Researcher: The target is peptide-methionine (S)-S-oxide reductase from Wickerhamomyces.

Target sequence: MSVISPTIKYDPSKNDIITFAGGCFWGTERLFKRFYGHGVDGLKVGYGIGQVDDKESLSYEQVCSGEADYAEVLQVSYHKGDQAILKSLCEFFFKVHDPTSLNSQGDDHGRQYRSAIFYHDESQIQVINNVIEEFQPKWDNKIVTVVEKIMKYFDAEDYHQDYSESDLANEKNWIPCETHFVREI

Starting binder sequence: LEEQIAEVEREMAELRPIYFEADALVENPATSEDVKAAMREVRSQSQEALRLLIHRLGKLEKALAEARQ

This is the structural model for those sequences.
């Protein structure tokens, strides 16, 4: 329960969850929503970690300060047991960010921007590892993406959800993220 | 709340040209490597500051909307 967004569309009999960290979650959410918004059951942005943690709440400021070791993440709810969509999501993840950038993404420096896949179930590991193996030569064998079991998750504040579609993200407030684009690899 | 929003917006207006001027220099192939290195740092710092201000603007706008209910 503390590893799944309380606001994402999720029914344990109908859905599986996978959590991706690919740098600034505004950029990852924009791309996954554009290409998978109709193909998955839900998308949420938040903060995730692969270590046991007993915090009851977490804020954007805490993550940005380096005080907590949480990553900015996108959580995806998809149809239970759909290994094809899981594979497709993982492949897309490696096409839309730089997975060779240790504890950073472009000019975003810090462990909150690290490349990671946080799995929710052991059955996802083989798919994840197979995709990483496929993509290593496409990234000159320099992929540094961490694969860990999700141990804690907090939703980001509501004004971070669907940021790219919000009034807040008008032309004046949108900062281009040069590493978040779909690569043809 | 409105005055706080205006103050955040003024800070963002001051930072945006710093960000985009640094970005332009980094992305120009003719820029020397020494200048690119310096401007990557400026770009990184201004980007971080702008995202924090955008976050604060989001908090303030939510609070204002709730006060007007």
């Amino acid at each position: 329960m503390s590893v799944i967004s309380p606001t994402i569309k999720y029914d344990p009999s109908k859905n599986d969850i996978i959590t991706f960290a690919g740098g600034c979650f505004w950029g990852t959410e924009r791309l996954f929503k554009r290409f998978y918004g109709h193909g998955v059951d839900g998308l949420k942005v938040g903060y995730g970690i692969g270590q046991v943690d007993d915090k009851e709440s977490l804020s954007y400021e805490q993550v940005c300060s380096g005080e907590a070791d949480y990553a900015e993440v996108l959580q995806v709810s998809y149809h239970k047991g759909d290994q094809a969509i899981l594979k497709s999501l993982c492949e897309f993840f490696f096409k839309v960010h730089d997975p060779t950038s240790l504890n950073s993404q472009g000019d975003d420096h810090g462990r909150q921007y690290r490349s990671a896949i946080f799995y929710h179930d052991e059955s996802q590991i083989q798919v994840i590892n197979n995709v990483i193996e496929e993509f290593q030569p496409k990234w000159d064998n320099k992929i540094v993406t961490v694969v860990e079991k999700i141990m804690k998750y907090f939703d980001a504040e509501d004004y971070h959800q669907d940021y790219s579609e919000s009034d807040l993200a008008n032309e004046k407030n949108w900062i281009p993220c040069e590493t978040h684009f779909v690569r043809e690899i | 709340l409105e005055e706080q929003i205006a103050e955040v917006e003024r800070e963002m207006a001051e930072l945006r040209p710093i960000y985009f001027e640094a970005d332009a220099l980094v992305e120009n192939p003719a820029t020397s490597e020494d200048v690119k290195a310096a401007m990557r740092e400026v770009r990184s710092q201004s980007q971080e500051a702008l995202r924090l201000l955008i976050h604060r603007l989001g908090k303030l706008e939510k609070a204002l909307a709730e006060a007007r209910q």

Modeller: All structures and binding effects here are predicted by computation rather than measured.

Researcher: With Ser46Thr and Gln47Arg in the binder's second helix, is binding tightened or loosened?

Modeller: Tightened, by the look of the prediction. Gln47 hydrogen-bonds to target Asp108. Arginine makes that a salt bridge and reaches the backbone of target Pro176, while position 46 has no steady contact either way. Arginine seems the likelier contributor, but neither mutation is tested alone. Both enter the parent sequence, on which the next candidate is built.

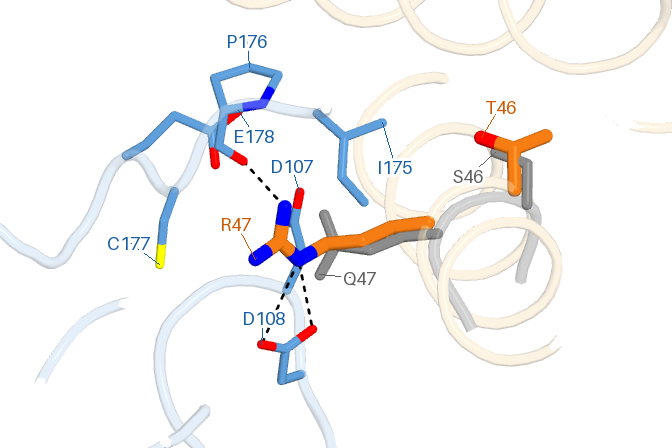
Gln47Arg and Ser46Thr with target Asp108, Ile175 and Pro176, showing old side chains in gray, new ones in orange and target residues in blue. In every panel, a dashed line is a polar contact in that particular model; the text follows the consensus of the predictions, so the two can differ.

Researcher: How does Ile54Pro look for binding?

Modeller: Very poor; predicted binding deteriorates sharply. Ile54 nestles against target Trp26, Tyr163 and Leu168, whereas the proline candidate cannot be placed reliably. Proline probably distorts the second helix and fits this hydrophobic patch badly. Isoleucine stays.

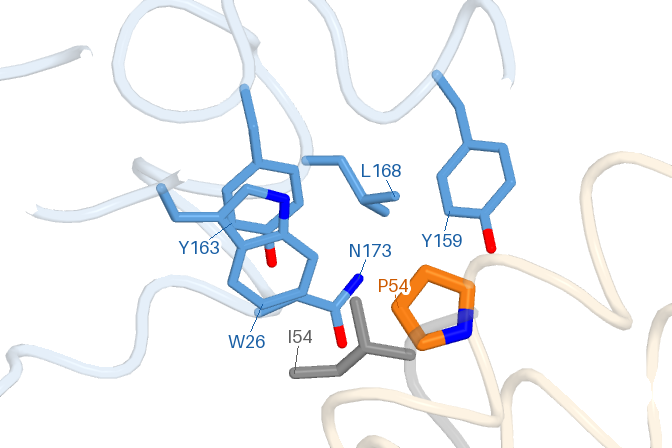
Ile54Pro with target Trp26, Tyr163 and Leu168.

Researcher: Would Phe20Arg with Lys62Arg likely compromise the binder's hold?

Modeller: Yes, the computed hold weakens, so neither is kept. Phe20, in the first helix, rests against target Pro176, while arginine there finds no lasting partner. Arg62 preserves the salt bridge to target Asp158 but loses lysine's packing against it and neighbouring Tyr159. Either loss of packing could be responsible.

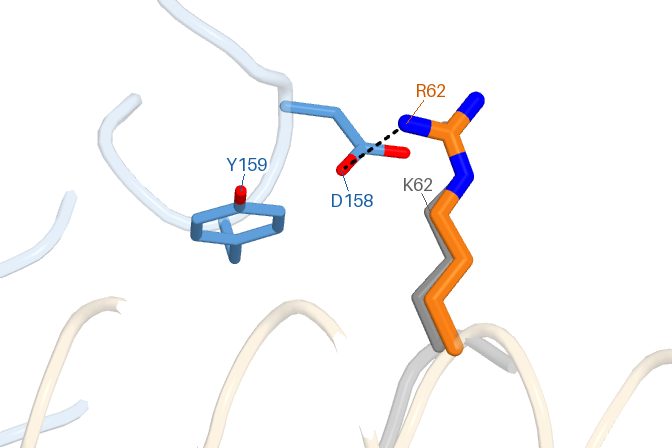
Lys62Arg with target Asp158 and Tyr159.

Researcher: Do Arg16Asn and Lys62Glu push affinity up or down?

Modeller: Far down, in the prediction. Arg16 hydrogen-bonds along the target backbone from Glu171 to Trp174, and the shorter asparagine loses those bonds. Glu62 replaces the salt bridge to target Asp158 with neighbouring negative charges. Both plausibly hurt, though their shares are unknown, and both are dropped.

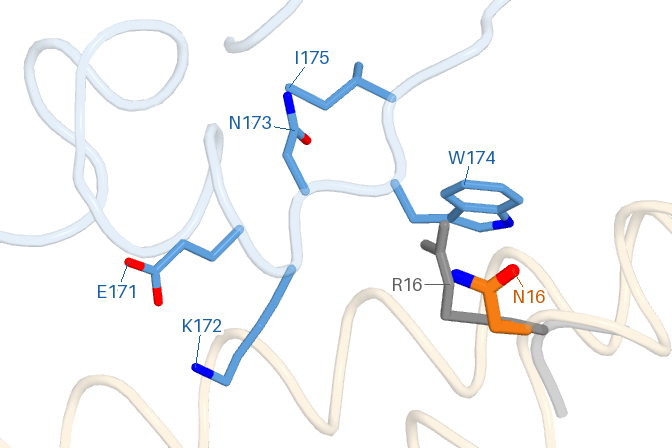
Arg16Asn with the target loop from Glu171 to Ile175.

Researcher: In what direction, if any, would Lys59Arg move binding?

Modeller: Downward, as modelled. Either residue forms a salt bridge with target Glu61 and lies against target Tyr159. Nearby, binder His55 trades packing against that glutamate for a hydrogen bond to that tyrosine, which doesn't clearly explain the decline. Lysine stays.

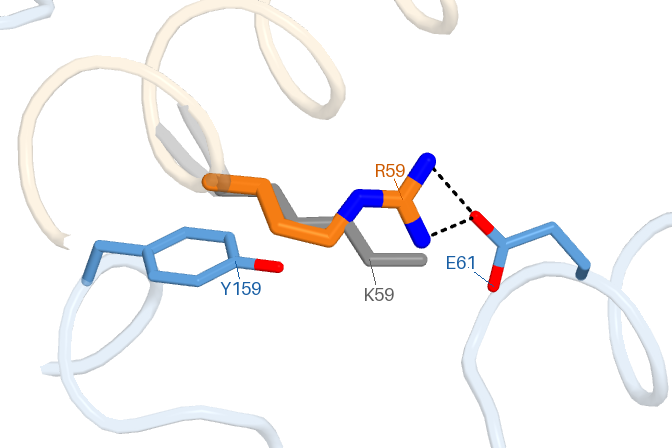
Lys59Arg with target Glu61 and Tyr159.

Researcher: Does Glu61Lys, at the binder's own position 61, improve binding?

Modeller: Yes, predicted binding improves, and it joins the parent sequence. Both residues only graze target Leu168, so direct contacts don't explain the gain. A positive charge may better suit the acidic residues in this region of the target.

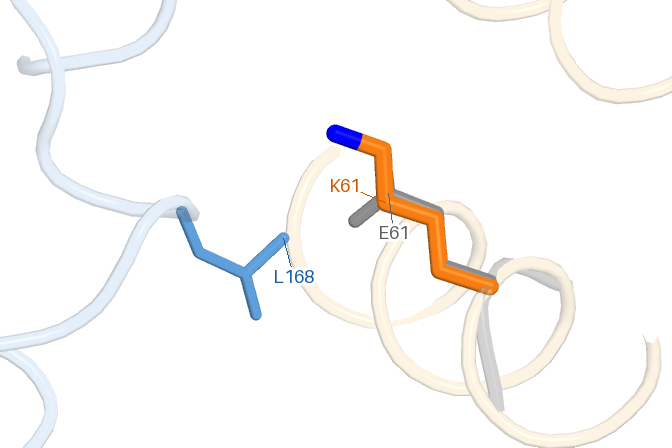
Binder Glu61Lys with target Leu168.

Researcher: With Glu9Arg in the first helix, is binding tightened or loosened?

Modeller: Loosened, according to the prediction. The salt bridge from position 9 switches from target Lys172 to target Glu171, which binder Lys61 also engages. Meanwhile, binder Arg16 loses its hydrogen bonds to the backbone of target Glu171 and Asn173. The new pairings may disturb that grip on the loop. Glu9 stays.

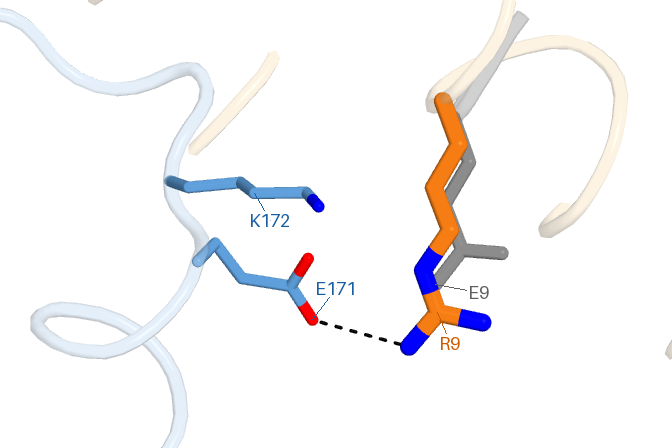
Glu9Arg with target Glu171 and Lys172.

Researcher: How does Glu9Gln look for binding?

Modeller: Unremarkable, with predicted binding about unchanged. Glutamine gives up the salt bridge to target Lys172 without a steady replacement, suggesting that the bridge is dispensable and that arginine's cost has another source. The parent sequence stands.

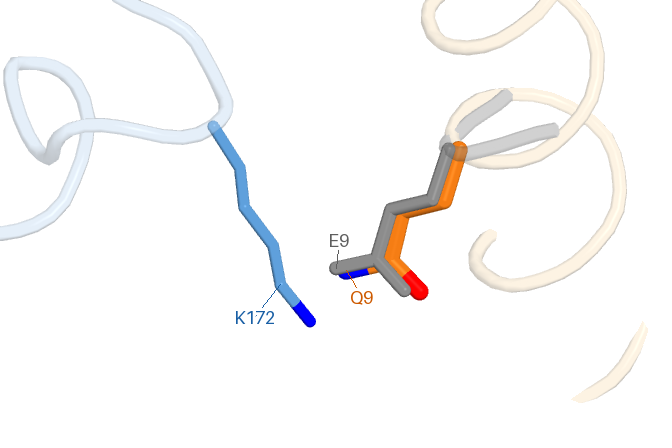
Glu9Gln with target Lys172.

Researcher: Would Arg43His, in the second helix, likely compromise the hold?

Modeller: Yes, a weaker hold is expected. Arg43 lies against target Asp107 and forms a salt bridge with it. Histidine keeps the packing and hydrogen-bonds to target Asp107 and Glu178, but being mostly uncharged, it probably complements these acids less well. Arginine stays.

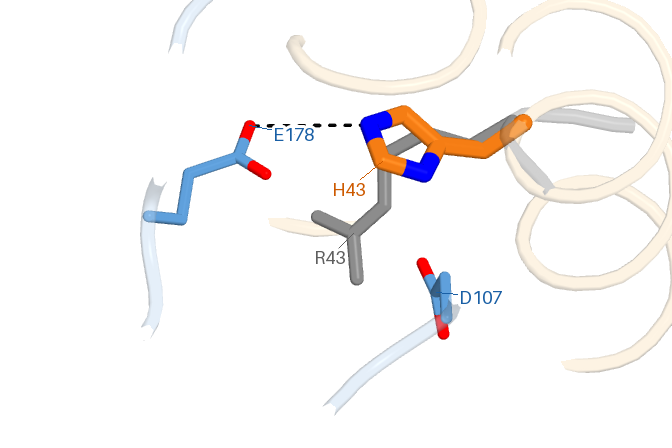
Arg43His with target Asp107 and Glu178.

Researcher: Do Arg51Gln and His55Tyr push affinity up or down?

Modeller: Steeply down, as computed, and neither is kept. Arg51 lies against target Trp26, pairs with target Asp108 and hydrogen-bonds to target Tyr113. His55 fits among target Tyr60, Glu61, Tyr159 and His160, hydrogen-bonding to the glutamate and histidine. The candidate has no dependable bound arrangement, so lost charge and crowding by tyrosine are only possible explanations.

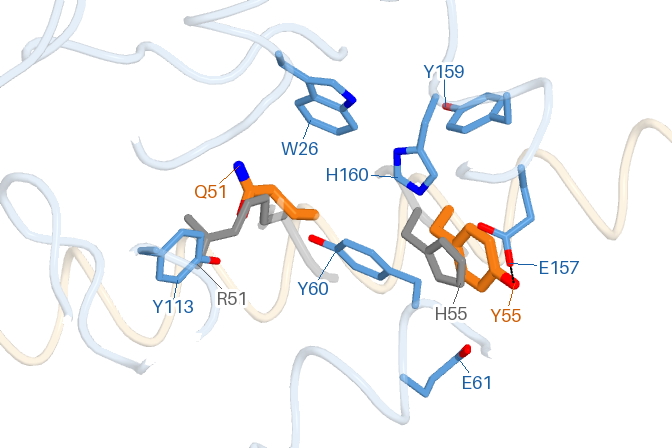
Arg51Gln and His55Tyr with target Trp26, Tyr60, Glu61, Tyr113 and His160.

Researcher: In what direction, if any, would Arg51Ala move binding?

Modeller: Downward, in the prediction. Alanine still touches target Trp26 but loses the salt bridge to target Asp108 and the hydrogen bond to target Tyr113. This suggests that the position needs a long, positive side chain. Alanine is not adopted.

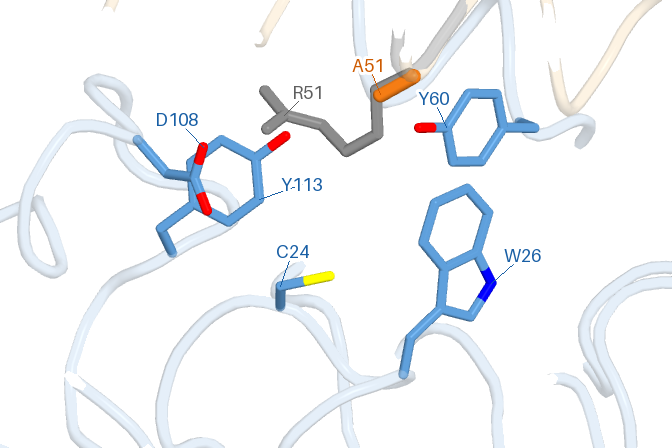
Arg51Ala with target Trp26, Asp108 and Tyr113.

Researcher: Does Glu9Leu with Arg51Glu improve binding?

Modeller: No, it makes predicted binding far worse, and the binder's placement becomes uncertain. Leucine cannot form Glu9's salt bridge to target Lys172, and Glu51 would bring a negative charge toward arginine's partner, target Asp108. I suspect the charge reversal, since position 9 tolerates glutamine, but the pair doesn't isolate it. Both are discarded.

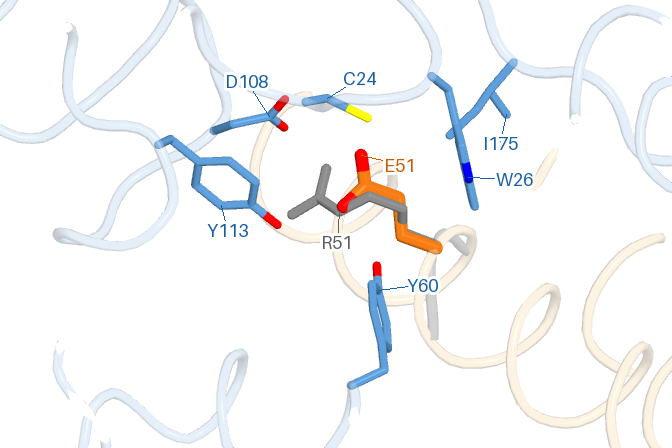
Arg51Glu, laid onto the parent sequence's pose, with target Trp26, Asp108 and Tyr113.

Researcher: With Phe20Arg and Arg43Met, is binding tightened or loosened?

Modeller: Loosened, as modelled. Position 20 again loses its contact with target Pro176, and methionine touches target Asp107 without arginine's salt bridge. Binder Glu9 and Arg16 also lose bonds to the target loop around Lys172. Either mutation could contribute, and neither is carried forward.

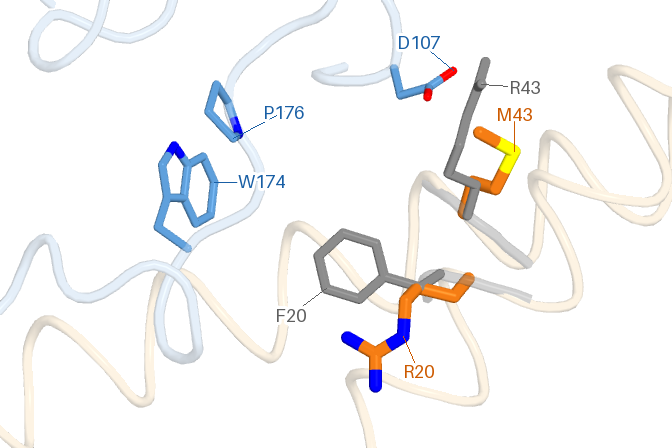
Phe20Arg and Arg43Met with target Asp107, Trp174 and Pro176.

Researcher: How does Arg51Lys look for binding?

Modeller: Promising: predicted binding improves. Lysine keeps arginine's salt bridge to target Asp108, hydrogen bond to target Tyr113 and contact with target Trp26, while its other packing shifts from target Tyr113 to Ile175. The slimmer side chain may deliver the same charge with a better fit. It enters the parent sequence.

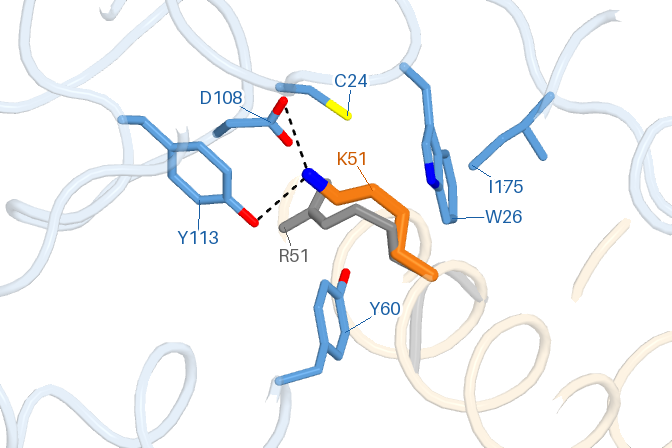
Arg51Lys with target Trp26, Asp108, Tyr113 and Ile175.

Researcher: Would Arg43Pro with Leu50Asp likely compromise the hold?

Modeller: Yes, severely, by the prediction. Proline loses the salt bridge to target Asp107, scarcely reaches it, and may strain the helix. Aspartate still meets target Ile175, but sets a charge against a hydrophobic side chain that leucine probably suits better. Their effects can't be separated, and neither is kept.

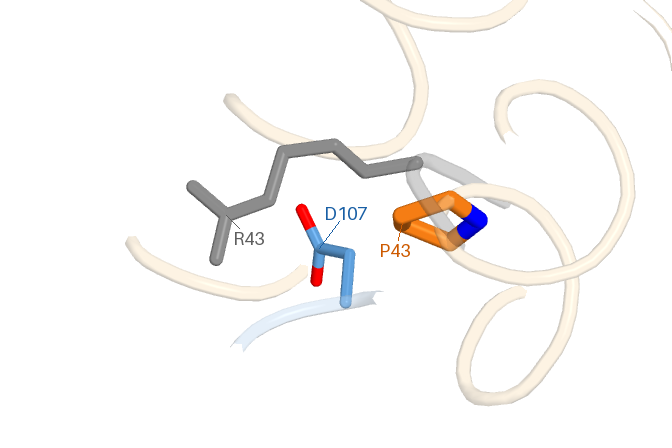
Arg43Pro with target Asp107.

Researcher: Which design comes out best overall?

Modeller: The one carrying Ser46Thr, Gln47Arg, Arg51Lys and Glu61Lys. It is predicted to bind far better than the starting binder, with a confidently modelled interface.

Final binder sequence: LEEQIAEVEREMAELRPIYFEADALVENPATSEDVKAAMREVRSQTREALKLLIHRLGKLKKALAEARQ

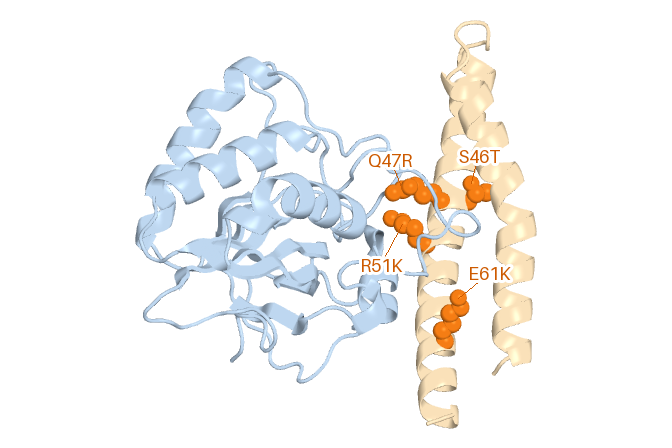
The final complex, with the target pale blue, the binder pale orange and side chains that differ from the start as orange spheres.

Researcher: What does this target want from a binder?

Modeller: The predictions favor positive side chains facing its acids: binder Arg43 at target Asp107, binder Arg47 and Lys51 at target Asp108, binder Lys59 at target Glu61, and binder Lys62 at target Asp158. Shape seems to matter too, since lysine outperforms arginine at binder positions 51 and 59. Binder position 61 prefers lysine to glutamate despite little contact.

They also favor keeping binder Ile54 in its hydrophobic patch. Binder Phe20 and Leu50 supply nonpolar packing against target Pro176 and Ile175, binder Arg16 reaches the target's loop backbone, and binder His55 combines packing with hydrogen bonds, although these positions are only tested in paired mutations.

On the binder, the predictions argue against proline in the second helix, acidic residues at 50, 51 or 62, and losing the positive charge at 43 or 51. Position 9 accepts glutamate or glutamine, but arginine there is disfavored, even though it forms a salt bridge of its own.